# Side-chain swaps in a helical minibinder against a Stenotrophomonas DUF4468 protein

The starting design is a 63-residue minibinder whose two helices lie across the strands and loops of a DUF4468 domain-containing protein from Stenotrophomonas.

Target: MKNRITHVAVMSLVLTAVVPGQVVAQQQRSYDRFKDRTSYEAKVELSELSKTSRGVSVSVRSVVDGDRAVTKSDSFTVSAILTFNMSYDVRCAGTSFDMLVDGKAVSLPSDMPAFNRYEYAILSFGKKMTLAEVGAFTGAKRIEVRVCDTEYSLDDEQRAALRDLVKGAQVGSPTGG

Starting design: MEIELPPMPEGFSPEDQEALRELQEFIQEQAKKRTDKDEFIEIQFDYEEIFLIIVEHRRRRKQ

Computed backbone of the complex, before any changes:
Amino acid sequence: MKNRITHVAVMSLVLTAVVPGQVVAQQQRSYDRFKDRTSYEAKVELSELSKTSRGVSVSVRSVVDGDRAVTKSDSFTVSAILTFNMSYDVRCAGTSFDMLVDGKAVSLPSDMPAFNRYEYAILSFGKKMTLAEVGAFTGAKRIEVRVCDTEYSLDDEQRAALRDLVKGAQVGSPTGG
Amino acid sequence: MEIELPPMPEGFSPEDQEALRELQEFIQEQAKKRTDKDEFIEIQFDYEEIFLIIVEHRRRRKQ
């Protein structure tokens, strides 16, 4: 599926398998006519899960009733998922998800109990934001993330992807262009 | 409310299929605890992302 698809009728909301080399083109708009509901979502991967590294992703999403754009009265959710091998990273199991957004502290609260099965620990975090709040978050020049003992920074393309989704959602598009 | 489940991916061993089934059960239990529509919708998105993470990780593992 390419970002050059010009209409929504054939664009599906595809939660596709992530391919090696993680791409920022996971910005999506989807209208579900059975539920009369539109979703806008961008996801960036800060680190890919491996034996020696944690999987860390951040998403920005808005879900609205109707086939429409997001307005000032609608909200976004900023969410994050942390995945790690529990046998290797047992001390990370109780971590918080902390950010510095242009130097200002923001934490995402845990939104459900950890899933700990097989070799994984999976932690989920989320915070509901107004349009103004998510605009300030995605418009930041520097977004730093700390989980457990590891720090990450969103690069320019990742920040642009989140910002473009917020702009596009306000005009009914998965991106600002 | 019940989570919409993607189909079981092909090529997974019985152990891998059971792991995904346990994830599905876990997420369904989290969804059942929610009465707020917005919270339920967020759980659906969380499940779909977690499902993809596990599927992709299992595909990359070599036996």

Helix 1 runs along the target stretch from Met112 to Tyr118. Helix 2 crosses the sheet, passing the target's Arg61, Val63, Ile81 and Ile122. All structures and binding changes here are computed, with outcomes reflecting how a model rates each interface, and none is measured.

## Arginine in place of Phe45

The binder's Phe45, in helix 2, rests against target Ser39, Arg61 and Val63. With arginine here, predicted binding is improved, and this mutant becomes the current lead. Arg45 forms a salt bridge with target Glu41 while still lying against Arg61. The new charge pair apparently outweighs the cost of a positive neighbor.

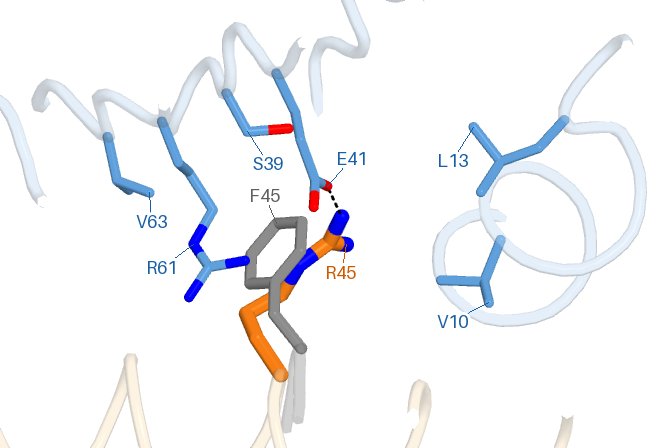
Arginine (orange) in place of Phe45 (gray), with target residues in blue, including Glu41, Arg61 and Val63. Each close-up shows one of several predicted models, with close polar atoms joined by dashes; the text follows the consensus of the predictions, so the two can differ.

## Lysine in place of Glu48

Glu48, in the binder's second helix, only grazes target Val10. The lysine mutant is expected to be a weaker binder than the current lead. It cannot be placed reliably on the target, and so marginal an original contact does not explain the loss.

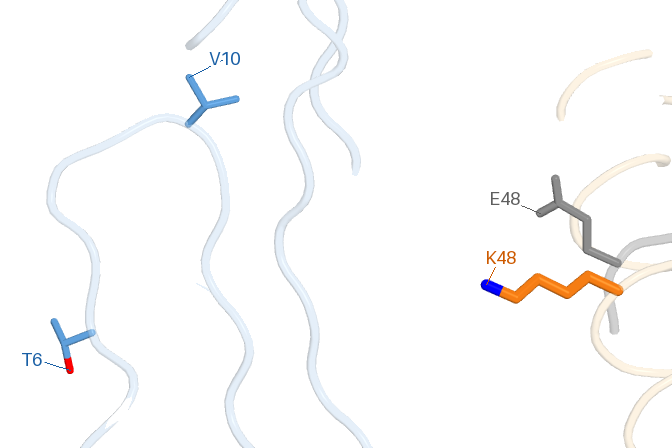
Lysine in place of Glu48, near target Thr6 and Val10.

## Tyrosine in place of Glu49

The binder's Glu49, on helix 2, makes a salt bridge with target Lys43 and touches Ile81, with the target's similarly charged Glu41 nearby. Tyrosine sharply reduces predicted binding. No dependable pose emerges, but a bulky neutral ring would forfeit the charge pairing with Lys43.

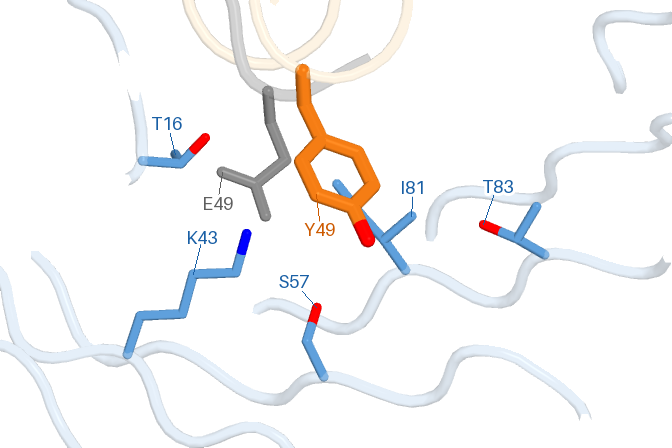
Tyrosine in place of Glu49, with target Lys43, Ser57 and Ile81.

## Proline in place of Ile53

Ile53, further along helix 2, brushes target Ile81 and Thr83. Predicted binding is greatly reduced by proline, and the arrangement of the complex becomes uncertain. Since the original contacts are light, backbone damage is the likelier cause: proline lacks the amide hydrogen needed for helical hydrogen bonding.

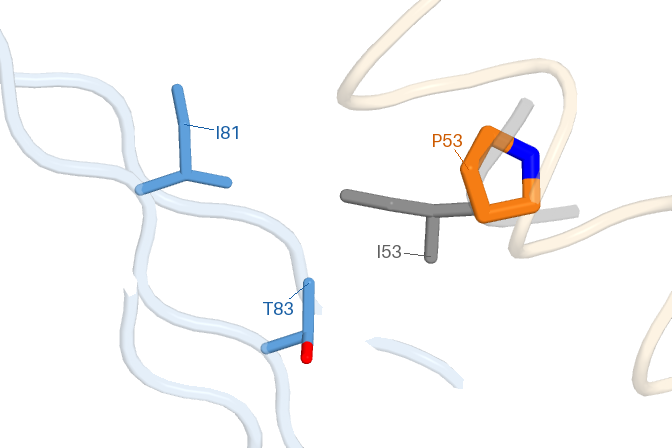
Proline in place of Ile53, beside target Ile81 and Thr83.

## Lysine in place of Glu22

In helix 1, the binder's Glu22 lies against target Arg117 in a salt bridge. A much weaker binder is expected with lysine. Its position is unresolved, though reversing the charge would plausibly turn attraction into repulsion.

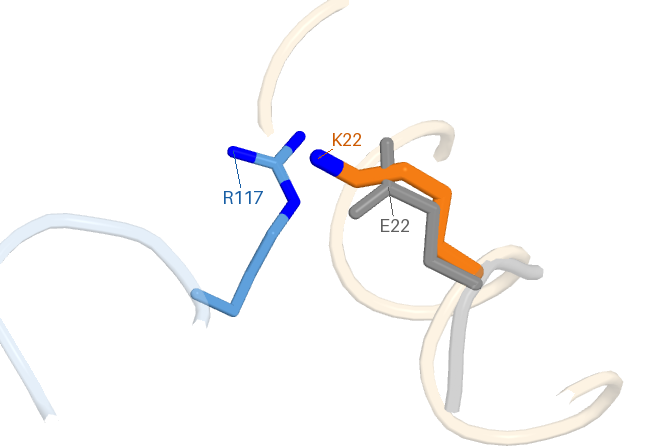
Lysine in place of Glu22, overlaid on the earlier design's pose beside target Arg117.

## Histidine in place of Glu22

This swap puts a mostly neutral ring where the binder's glutamate pairs with target Arg117. Predicted binding is reduced, again without a trustworthy pose. The drop is smaller than with lysine, consistent with histidine losing the attraction while adding little repulsion.

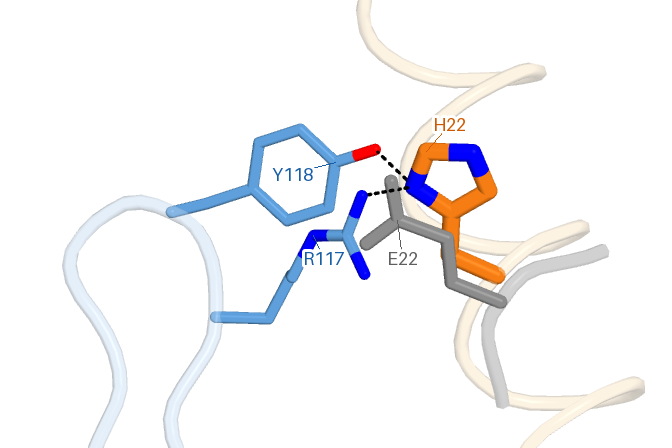
Histidine in place of Glu22, with target Arg117 and Tyr118.

## Leucine in place of Arg45

The current lead's Arg45 bridges to target Glu41 and leans on Arg61. The leucine mutant is expected to bind far more weakly, and its docking is unclear. Like the original phenylalanine, leucine offers Glu41 no charge, suggesting that nonpolar packing alone serves this site less well.

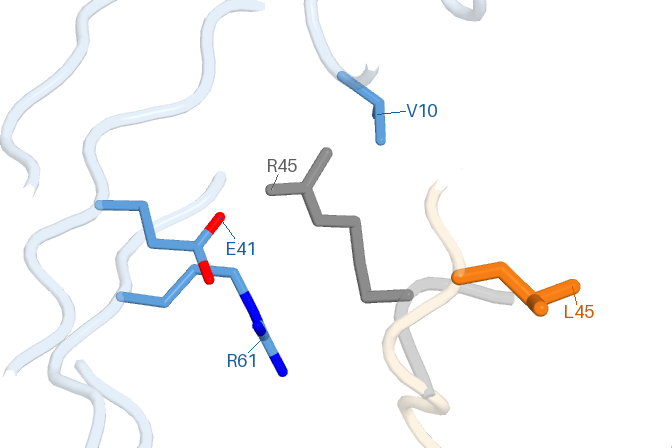
Leucine in place of Arg45, laid onto the earlier design's pose near target Glu41 and Arg61.

## Asparagine in place of Arg58

Arg58, late in helix 2, lies against target Tyr118. Asparagine reduces predicted binding and leaves the pose in doubt. The shorter side chain may fail to reach the ring, and asparagine is also a poorer helix former.

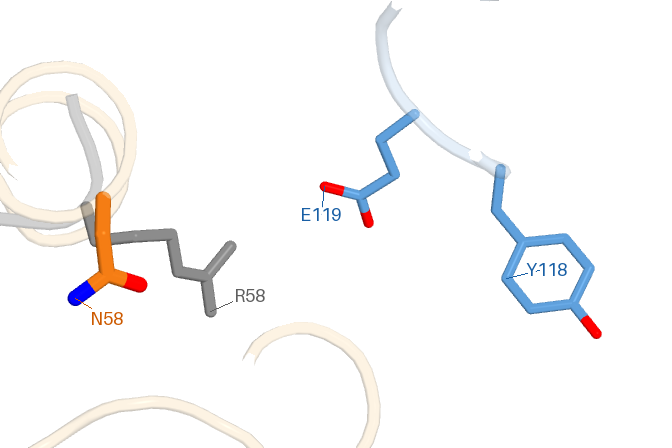
Asparagine in place of Arg58, with target Tyr118 and Glu119.

## Isoleucine in place of Glu49

Here a branched hydrocarbon replaces the binder glutamate that contacts target Lys43 and Ile81. Predicted binding is strongly reduced, with no settled placement. Isoleucine might seem a good partner for Ile81, but, like tyrosine, it cannot balance the charge of Lys43.

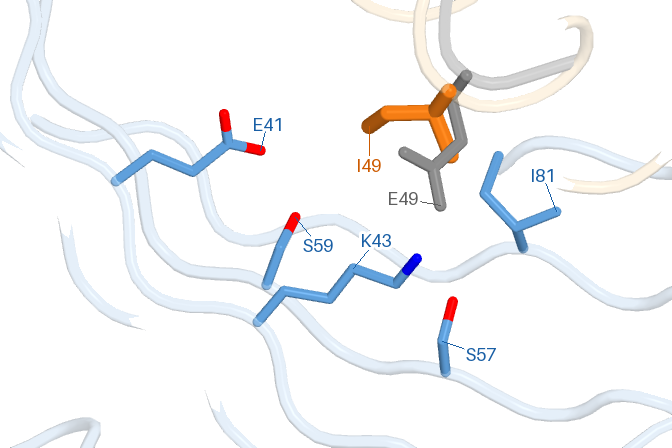
Isoleucine in place of Glu49, with target Glu41, Lys43 and Ile81.

## Phenylalanine in place of His57

His57, on helix 2, touches target Leu49 and Tyr120 and hydrogen-bonds to the latter. With phenylalanine, a weaker binder is expected. The new contacts are uncertain, but the swap keeps a ring while removing its nitrogens, so the lost hydrogen bond may be responsible.

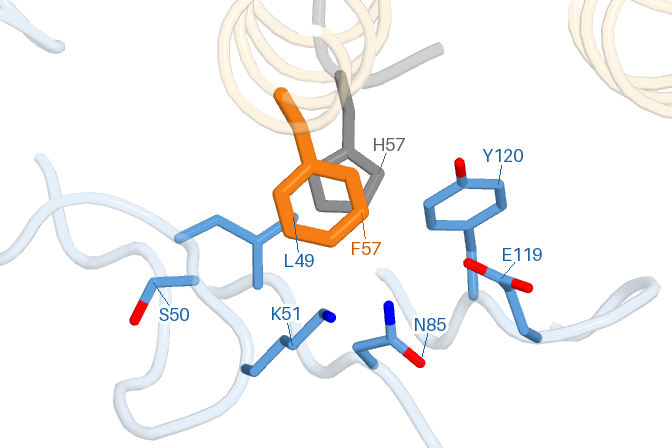
Phenylalanine in place of His57, among target residues including Leu49 and Tyr120.

## Proline in place of Gln30

The binder's Gln30, in helix 1, sits against target Met112 and Pro113. Proline brings a large reduction in predicted binding, and the model finds no convincing pose. Besides removing glutamine's reach, it probably distorts the helix where it meets this target loop.

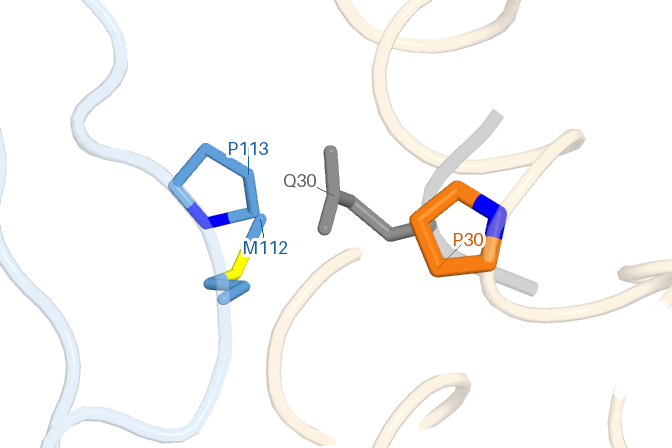
Proline in place of Gln30, next to target Met112 and Pro113.

## Valine in place of His57

A small nonpolar side chain now replaces the binder histidine that meets target Leu49 and Tyr120. Predicted binding is reduced, and the placement is unreliable. Valine and phenylalanine differ in size, yet neither side chain can hydrogen-bond, which points to histidine's polarity as useful.

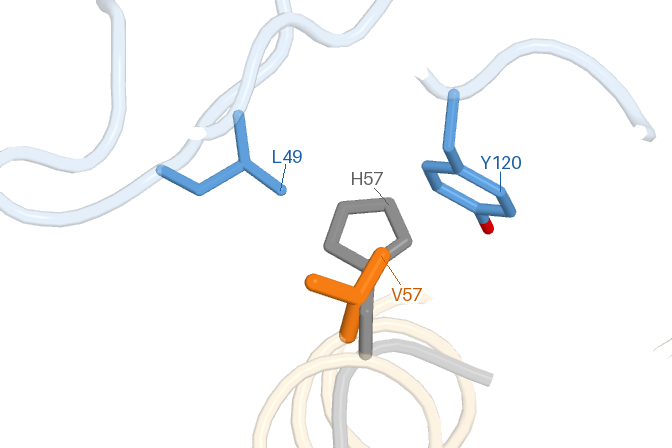
Valine in place of His57, with target Leu49 and Tyr120.

## Glutamate in place of Ile41

The binder's Ile41, early in helix 2, packs against target Arg37 and Val63. The glutamate mutant is expected to be a weaker binder. No firm pose shows whether it pairs with Arg37, and a charge beside nonpolar Val63 may cost more than such a pairing returns.

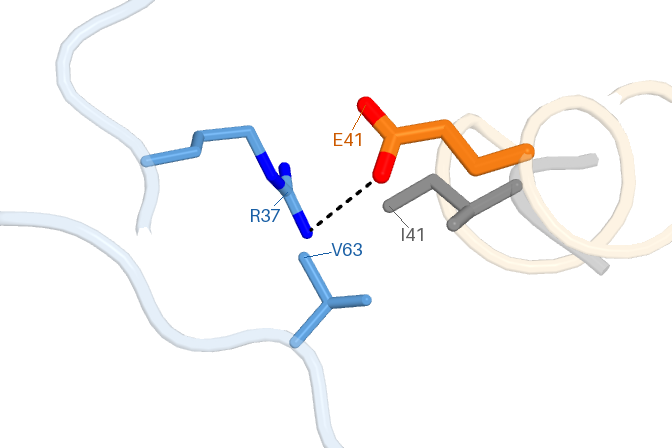
Glutamate in place of Ile41, near target Arg37 and Val63.

## Tyrosine in place of Phe26

Phe26, in helix 1, nestles against target Met112 and Phe115. Although tyrosine adds only a hydroxyl, predicted binding is greatly reduced. The complex is too uncertain to inspect, but this nonpolar patch may offer the hydroxyl neither room nor a partner.

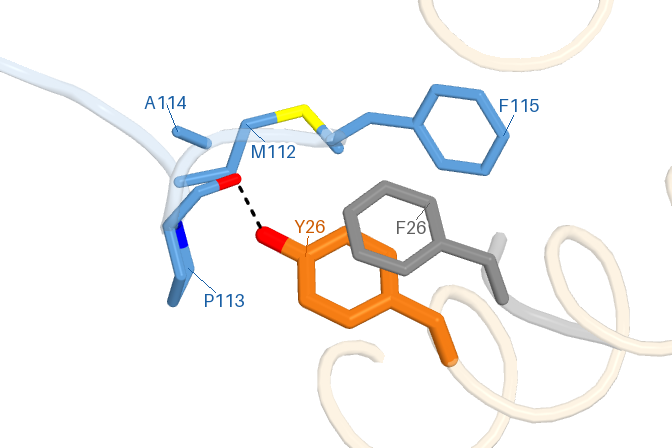
Tyrosine in place of Phe26, with target Met112, Pro113, Ala114 and Phe115.

## Leucine in place of Arg60

Near the end of helix 2, the binder's Arg60 forms a salt bridge with target Glu48. Leucine reduces predicted binding and gives no secure pose. Losing that charge pair is the simplest explanation.

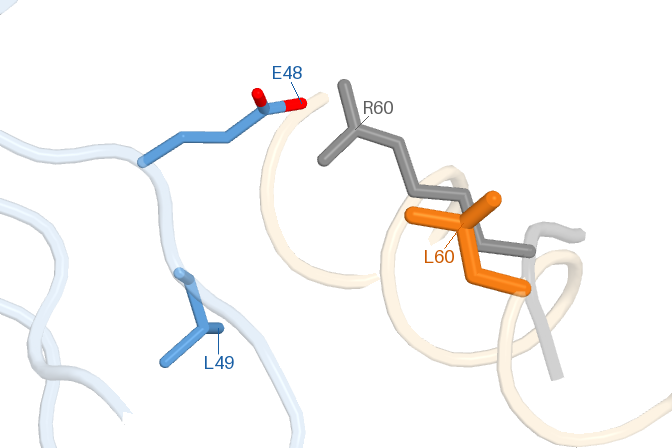
Leucine in place of Arg60, beside target Glu48 and Leu49.

## Phenylalanine in place of Glu49

This swap sets a nonpolar ring where the binder's Glu49 pairs with target Lys43 and touches Ile81. The mutant is expected to be a much weaker binder, and its orientation is undetermined. Tyrosine, isoleucine and phenylalanine all remove the acid, which likely matters despite the nearby target Glu41, although their bulk could also contribute.

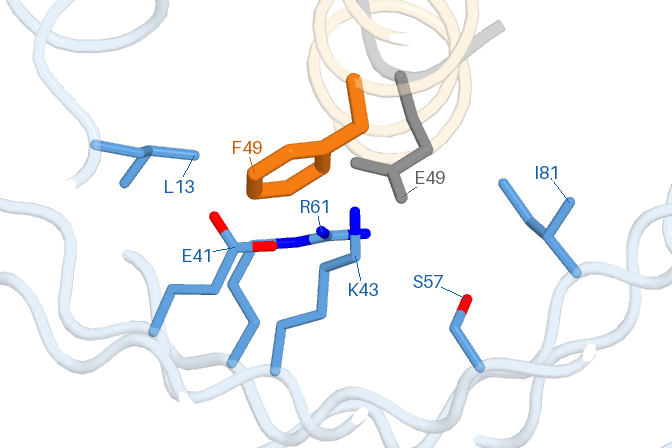
Phenylalanine in place of Glu49, overlaid on the earlier design's pose with target Glu41, Lys43 and Ile81.

## Tryptophan in place of Glu42

The binder's Glu42, in helix 2, makes a salt bridge with target Arg61 and a hydrogen bond with Thr77. With tryptophan, predicted binding is greatly improved, and the mutant becomes the current lead, retaining Arg45.

The indole spreads over target Ser39, Glu41, Arg61 and Val63, and the binder shifts. Its Asp46 gains a salt bridge with target Lys43, and its Tyr47 settles against target Ile122 and Ser124. Meanwhile, binder Lys37 and Asp38 lose their salt bridges to target Asp65 and Lys128, respectively, and binder Ile41 leaves target Arg37. Broad packing over a valine and an arginine's long side chain plausibly repays the lost polar contacts, though the new seating may contribute too.

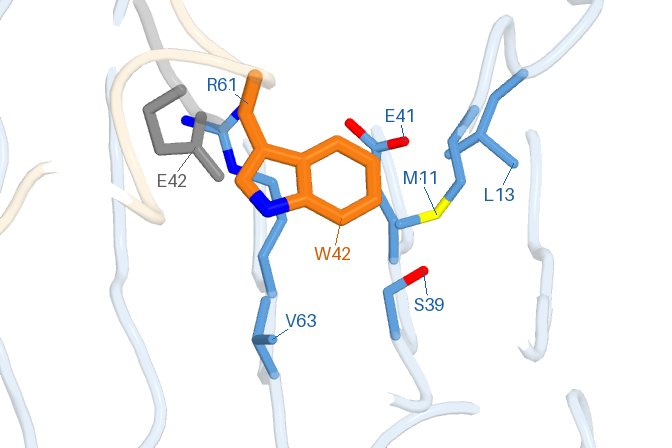
Tryptophan in place of Glu42, with the old binder laid onto the new pose near target Ser39, Glu41, Arg61 and Val63.

## Phenylalanine in place of Leu20

Leu20, in helix 1, makes no persistent contact with the target. The phenylalanine mutant is expected to be a much stronger binder, and it takes over as the current lead.

Phe20 has no lasting target contact either. Elsewhere, binder Phe26 gains target Ala114 and binder Trp42 gains target Ser62 and Thr77, while binder Asp46 loses its bridge to target Lys43. The larger ring may adjust how the helices pack together, but the contacts do not establish a cause.

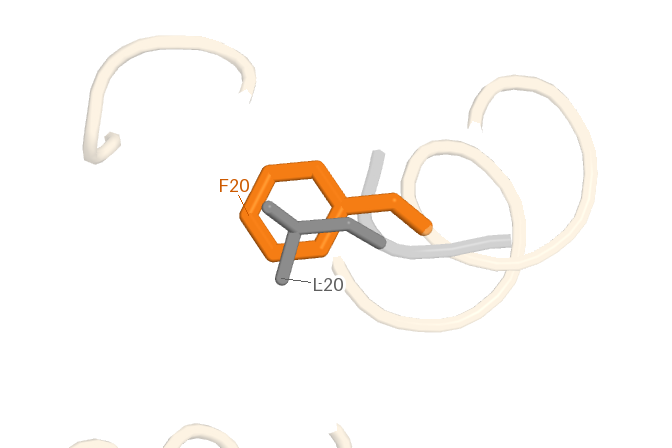
Phenylalanine in place of Leu20, with no target residue close enough to be drawn.

## What this target wants from a binder

The best design carries Phe20, Trp42 and Arg45. Its interface is modelled with confidence, and it is expected to be a far stronger binder than the start.

Final design: MEIELPPMPEGFSPEDQEAFRELQEFIQEQAKKRTDKDEFIWIQRDYEEIFLIIVEHRRRRKQ

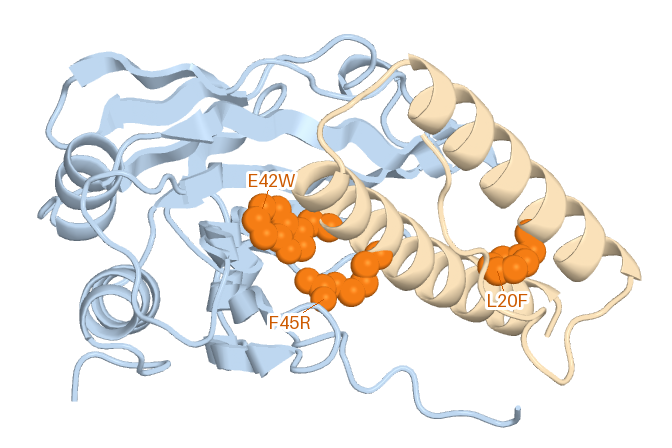
The final complex, with the target pale blue, the binder pale orange and the side chains that differ from the start as orange spheres.

On helix 1, the predictions favor phenylalanine at 26 against target Met112 and Phe115, with Gln30 alongside and an acid at 22 facing target Arg117. Phenylalanine at 20 seems to help indirectly.

On helix 2, they favor tryptophan at 42 over target Arg61 and Val63, arginine at 45 for target Glu41, and glutamate at 49 for target Lys43. Toward the helix's end, they prefer histidine at 57 near target Leu49, and arginine at 58, against target Tyr118, and at 60. The binder's Tyr47, Ile50 and Ile54 cover target Ile122, although no swap tests them.

The predictions disfavor proline within the helices, a hydroxyl on Phe26, an acid at binder position 41, lysine at 48, and giving up the charges at 22, 45, 49 or 60. Still, the tryptophan at 42 suggests that a salt bridge can be worth trading where a large ring finds a broad surface to cover.